# Editing a nanobody against a DUF6984 domain-containing protein

Target, a DUF6984 domain-containing protein from Roseivirga sp. 4D4: MEMRQIKASEKAFICCLLEKAGRDISIPDCVISLKDGEMGSLSFDTKGAERRQGKIVSGVFKDKDGVIVDFELTVDVHGRLFELDLFKTNYNPLISLPEPSEITFC

Starting nanobody, numbered sequentially along the chain: QVQLQESGGGLVQPGGSLRLSCAASGSISGVRILGWYRQAPGKQREPVAISFTGGIIYYAEPVKGRFTISRDNAQNKVYLQMNSLKPEDTAVYYCWLLEYGEKEGSWGQGTQVTVSS

Predicted complex (target, then binder):
Amino acid sequence: MEMRQIKASEKAFICCLLEKAGRDISIPDCVISLKDGEMGSLSFDTKGAERRQGKIVSGVFKDKDGVIVDFELTVDVHGRLFELDLFKTNYNPLISLPEPSEITFC
Amino acid sequence: QVQLQESGGGLVQPGGSLRLSCAASGSISGVRILGWYRQAPGKQREPVAISFTGGIIYYAEPVKGRFTISRDNAQNKVYLQMNSLKPEDTAVYYCWLLEYGEKEGSWGQGTQVTVSS
């Protein structure tokens, strides 16, 4: 898996999640796309050196094909972003990230 | 990996009801997502009813109002109550869950539901 620049759409989504979570955490410029069947999951632990602590915000949204996608944003034991984990319930690729108004937070 | 075993399938007439049960080999209290999928002959496996964190529940449009998912965390069981069954509901039904921190879900072996007159 290769390191790449975070996309503007990804950063916007994560900013929305951080605002909901009430957290002031820096969003790294480099990410790794996880091998999850193109569901859109990201790792922020680009060196593979960190440990997950837990989720800070989660929820669901409908993709453009009407299929429900579950998400969790997590932090490592040092309070830095760890993973954005997306699961599309029909196992198909994500079509698009949602607008803020389309998110149902857990 | 949690192991899942479905039961309660069978042959039923249109308009009838069935209750599917799924026994999990471990605790489901901390499971991230759980639910039921189905696969009809010649079709792809599709989600039927999914329970998310926070009590959010998804039902596929063809089953809304007729199917109800529930869980018993103390007994590590997941249920699917299926009412007003139609021939179109004929499929193998799979219990499924996604554990916290995992990328792949765990599947049961499936139980056959056949709705015919």

All structures and binding changes here come from computational predictions, not measurements.

## 1. Y100->R

When introduced into this binder, Y100->R is predicted to improve binding. In CDR3, Y100 packs against the target's acidic E72. Arginine turns that contact into a salt bridge, which probably outweighs bringing a positive charge near target K55. Binder R32, in CDR1, also gains a hydrogen bond to the backbone of target D70. This variant becomes the current lead.

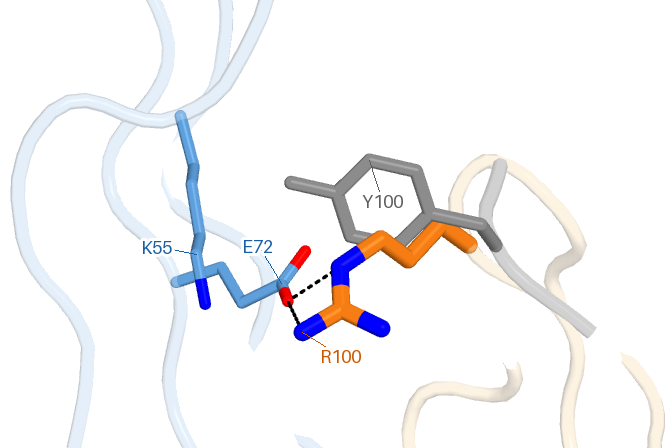
Y100->R beside target K55 and E72, with the old side chain in gray, the new one in orange and target residues in blue. Each close-up shows one of several predicted models, with close polar atoms joined by dashes; a bond that most other predictions lack is treated as absent in the text.

## 2. G54->S and I56->Y

The predicted verdict on G54->S with I56->Y is strongly detrimental. In CDR2, G54 only grazes target C106, while I56 packs against V60 and C106. The variant yields no reliable bound structure, so there are no new contacts to explain the loss or assign it to either edit. The current lead stays.

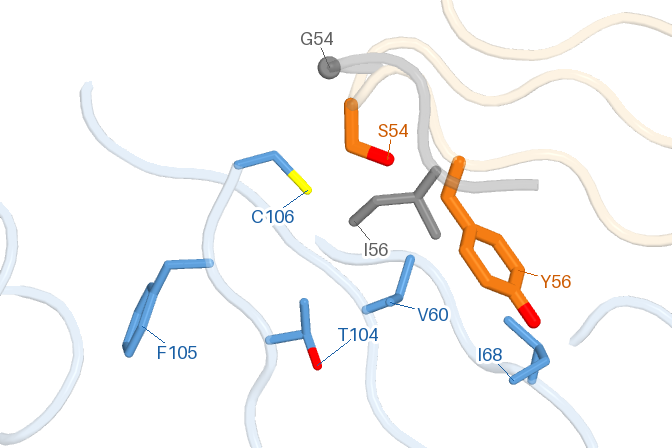
I56->Y and G54->S near target V60, I68 and C106.

## 3. G54->S and I57->R

With G54->S and I57->R included, the binder is expected to fall far behind the current lead. Serine packs against target C106, while position 57 makes no lasting contact as either isoleucine or arginine. Their CDR2 neighbors lose ground: T53 leaves target C106, and I56 leaves V60. A side chain at 54 may disturb a loop shape that relies on glycine's flexibility, though the arginine could also contribute. Neither edit is kept.

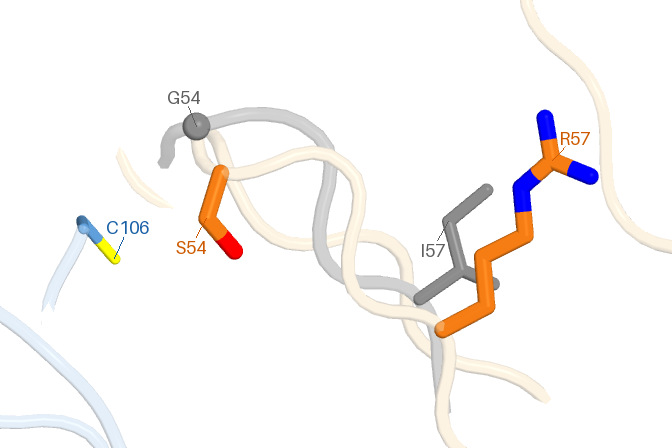
G54->S and I57->R, shown with target C106.

## 4. I33->Y and K103->Y

The I33->Y and K103->Y variant looks like a large step backward in predicted binding. In CDR1, Y33 retains isoleucine's packing on target D70 and F87 and adds a hydrogen bond to D70. In CDR3, Y103 gives up lysine's salt bridges to target E83 and D85 and lies against L34 and D36.

Binder I50 gains contact with target T89, but R32 loses its hydrogen bonds to the backbone of D70 and D85, and framework Y37 stops packing on target Y91. The two bulky rings may unsettle the surrounding interface. Both are discarded.

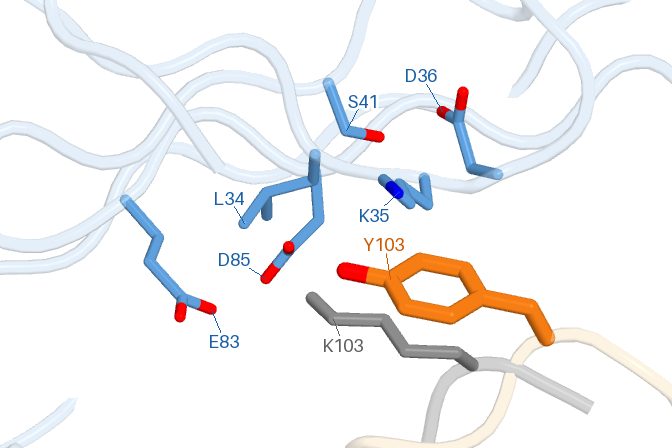
K103->Y among target L34, D36, E83 and D85.

## 5. L98->Q and K103->E

L98->Q and K103->E together are predicted to make the binder much less potent at binding the target. In the current lead, CDR3's L98 packs on target F87, and K103 pairs with E83 and D85. No dependable pose emerges for the variant. Plausibly, polar glutamine suits the aromatic ring poorly and glutamate is repelled by the two acids, but their effects cannot be separated. The current lead is unchanged.

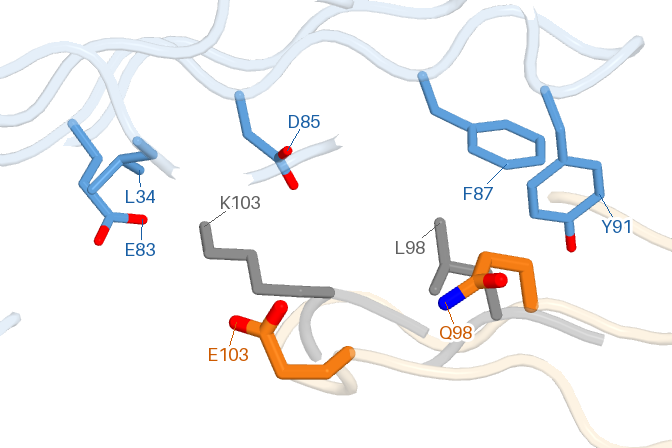
K103->E and L98->Q near target E83, D85 and F87.

## 6. G54->I and R100->V

Introducing G54->I and R100->V sharply impairs predicted binding. The binder has no trustworthy placement on the target, so any explanation is tentative. Valine cannot reproduce R100's salt bridge with target E72, and isoleucine puts a branched side chain where glycine just brushes target C106. Every variant so far that replaces G54 has fared badly, although always with a second edit. This pair is dropped.

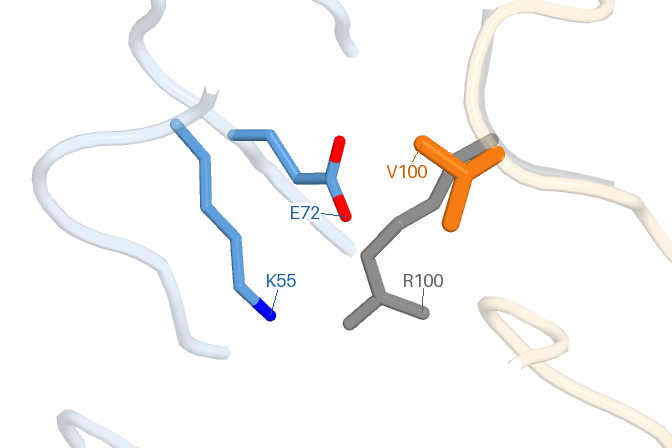
R100->V beside target K55 and E72.

## 7. I33->F and E102->F

For I33->F with E102->F, the computed verdict is a severe loss. In the current lead, I33 packs on target D70 and F87, while CDR3's E102 has only a glancing contact with D85. The variant's pose is too uncertain to interpret. Both aromatic replacements of I33 accompany large losses, hinting at limited room there, though neither is tested alone. The current lead stands.

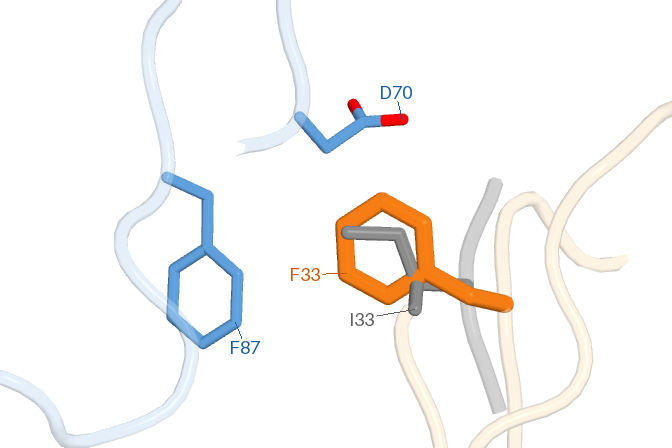
I33->F next to target D70 and F87.

## 8. F52->L and T53->S

As long as it carries F52->L and T53->S, the binder is expected to outbind the current lead. In CDR2, F52 spans target V60, I68, D70 and T89, whereas the smaller leucine keeps only V60 and D70. Position 53 leaves target C106 and, as serine, hydrogen-bonds to D70 through both backbone and side chain. It also packs against and hydrogen-bonds to E72.

Elsewhere, binder W96 gains packing on target Y91, and K103 on L34. The trimmed loop may settle better against the target's acidic strand, though the gain belongs to the pair. Both edits enter the current lead.

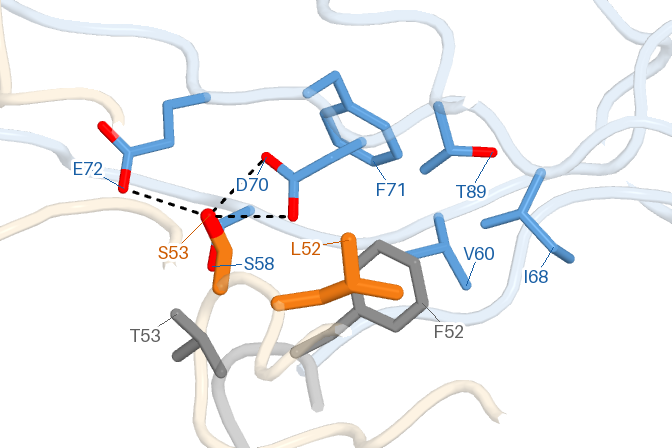
F52->L and T53->S facing target V60, I68, D70 and E72.

## 9. L98->E and G101->S

In the prediction, the L98->E and G101->S variant looks like a step backward. Glutamate abandons leucine's packing on target F87 and puts a negative charge near D85. Further along CDR3, serine loses glycine's faint contact with target R52.

Binder R100 now sits near the like-charged target R52, and binder R32 loses its backbone hydrogen bonds to D70 and D85 along with its packing on D85. Trading a hydrophobic contact for charge repulsion is a likely contributor. Neither edit is retained.

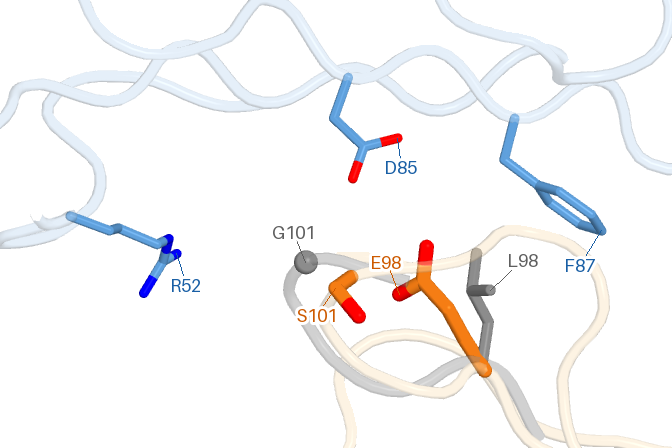
L98->E and G101->S with target R52, D85 and F87.

## 10. R100->E and K103->H

R100->E with K103->H is predicted to make the binder more potent at binding the target. Reversing the charge at 100 swaps partners: arginine pairs with target E72 near K55, while glutamate pairs with target R52 and sits near the like-charged E72. Histidine keeps lysine's packing on target L34 and replaces its salt bridge to E83 with hydrogen bonds to E83 and D85. It also removes lysine's positive charge from the vicinity of target R52.

The two edits may thus suit this mixed-charge surface together, despite the loss of binder S53's hydrogen bond to E72 and I56's contact with C106. Both join the current lead.

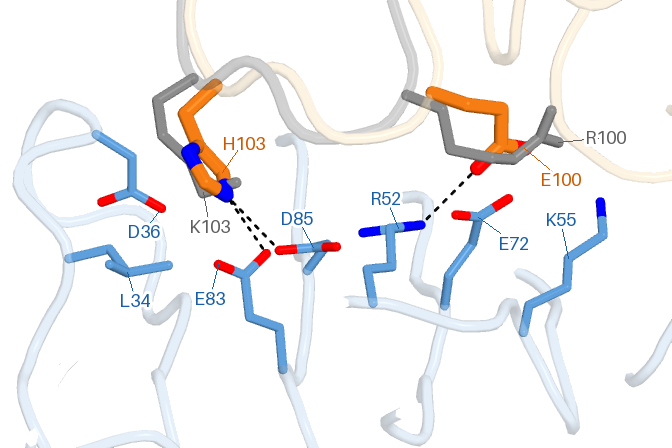
K103->H and R100->E among target L34, R52, E72, E83 and D85.

## 11. I50->V and L52->V

When placed in this binder, I50->V and L52->V weaken predicted binding. Both shorten CDR2 side chains. V50 just reaches target T89, where isoleucine has no stable contact, and V52 retains leucine's partners, V60 and D70. Binder S53 gains packing on target C106, but R32 stops packing on D85 and L98 on F87. The cost may therefore arise indirectly, from a shift in how the binder sits. The current lead is retained.

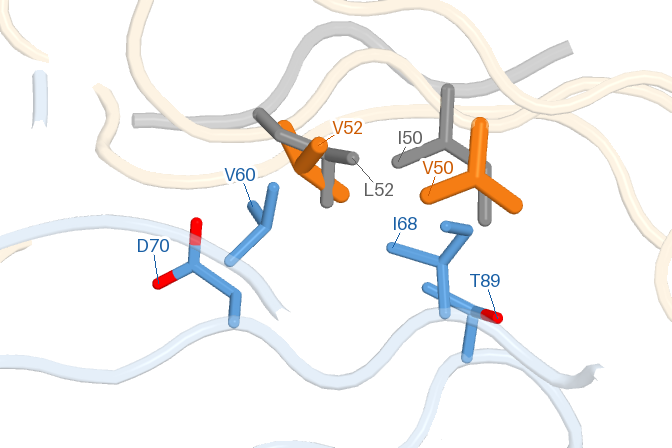
L52->V and I50->V near target V60, D70 and T89.

## 12. S29->A and S53->T

The modelled verdict on S29->A with S53->T is inconsequential. Position 29, in CDR1, makes no persistent target contact in either form. Threonine at 53 keeps the backbone hydrogen bond to target D70, but its side chain hydrogen-bonds to target S58 instead of D70. It also packs on S58, G59, D70 and C106, and binder I56 regains C106. These extra contacts bring no clear gain, so the current lead stays.

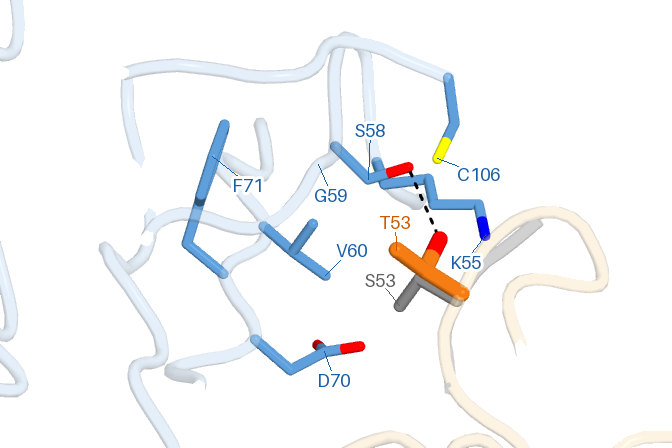
S53->T near target S58, G59, D70 and C106.

## 13. S53->T

With S53->T alone, the binder is expected to track the current lead closely. The same contacts appear, including the switch of the side-chain hydrogen bond to target S58, so S29->A evidently adds little. Either small hydroxyl residue seems to work at 53. This hints that F52->L mattered more in variant 8, although CDR3 has changed since then. Serine is kept.

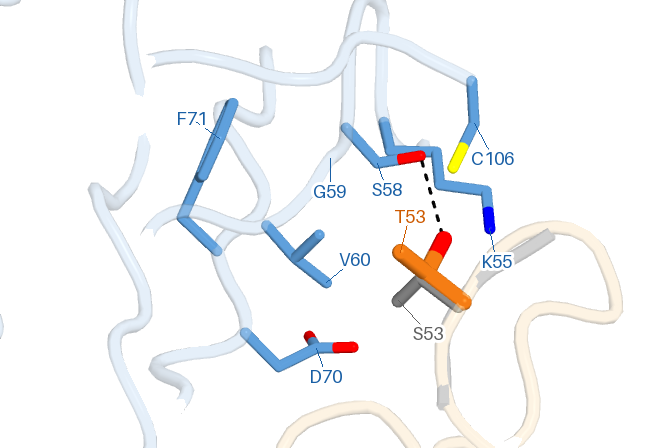
S53->T alone, with target S58, G59, D70 and C106.

## 14. I56->Y and Y58->Q

The I56->Y and Y58->Q variant looks like a wash for predicted binding. In CDR2, Y56 gives up isoleucine's packing on target V60 and only skims I68. Q58 preserves tyrosine's contact with I68 and adds a hydrogen bond to target T89, perhaps offsetting that loss. Since Y56 is tolerated here, G54->S becomes the likelier culprit in variant 2, albeit in a different background. Neither edit is adopted.

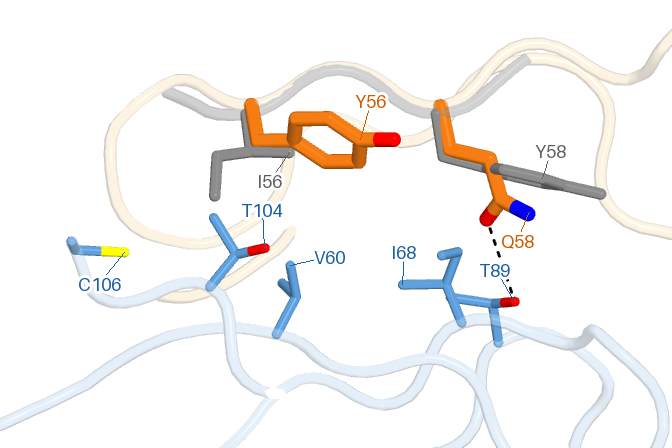
Y58->Q and I56->Y beside target V60, I68 and T89.

## 15. S53->P

S53->P is predicted to leave the binder far less potent at binding the target. Proline has neither a hydroxyl nor a backbone NH, and both hydrogen bonds to target D70 disappear, leaving only light contact with D70 and C106. Binder L52 also loses D70, while R32 loses its hydrogen bond to the D70 backbone and its packing on D85. The backbone bond shared by serine and threonine appears important, though proline's rigidity may also distort the loop. The edit is rejected.

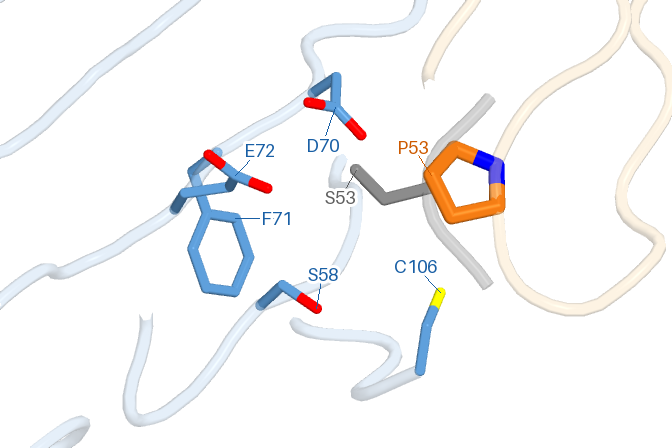
S53->P beside target D70 and C106.

## 16. L98->I

Introduced on its own, L98->I impairs predicted binding. Isoleucine still packs on target F87, but binder R32 loses its packing on D85. The two side chains are similar in size and hydrophobicity, so shape probably matters: branching closer to the backbone may nudge neighboring residues. Leucine stays.

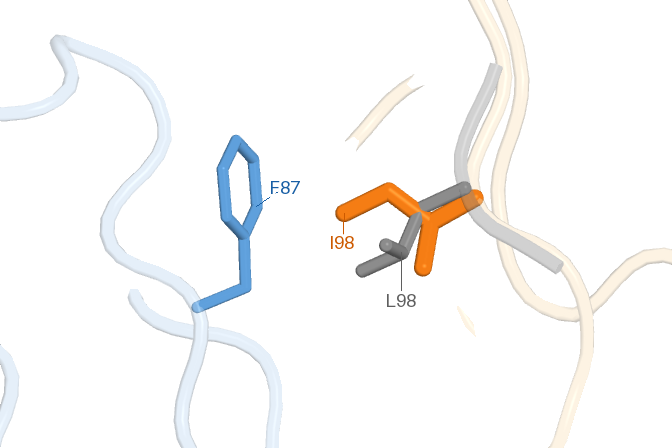
L98->I against target F87.

## What this target wants from a binder

The best design is variant 10, which carries F52->L, T53->S, Y100->E and K103->H and is predicted to bind far better than the starting nanobody, with a confidently modelled interface.

Final sequence: QVQLQESGGGLVQPGGSLRLSCAASGSISGVRILGWYRQAPGKQREPVAISLSGGIIYYAEPVKGRFTISRDNAQNKVYLQMNSLKPEDTAVYYCWLLEEGEHEGSWGQGTQVTVSS

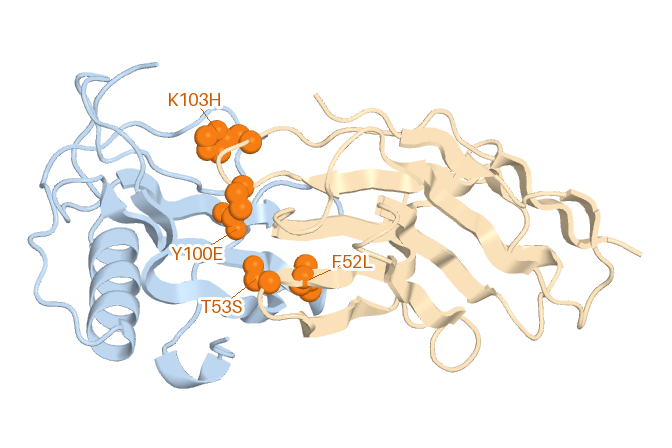
The final complex, with the target in pale blue, the binder in pale orange and side chains that differ from the start as orange spheres.

The predictions favor hydrogen-bond donors and a positive charge against the target's acidic strands. Binder R32, never edited, forms salt bridges with D70 and E72 and hydrogen-bonds to the backbone of D70 and D85. Position 53 suits serine or threonine, with its backbone bonded to D70. At the edge of this patch, the favored pairing is E100 reaching target R52 and H103 bonding to E83 and D85.

They also favor aliphatic side chains of the right shape: binder I33 and L98 on target F87, and L52 on V60 and D70. Binder W96 and framework Y37, P47 and W107 cover the target's T89 to Y91 loop, though none is tested by an edit. Binder positions 29, 56 and 58 appear more forgiving.

The clearest things to avoid are proline at 53 and even a conservative swap to isoleucine at 98. Paired edits also argue, less directly, against replacing G54, aromatics at 33, polar residues at 98, tyrosine or glutamate at 103, and valines at 50 and 52. Several variants with weaker predicted binding loosen R32's contacts without editing it, so the predictions favor changes that leave this arginine seated.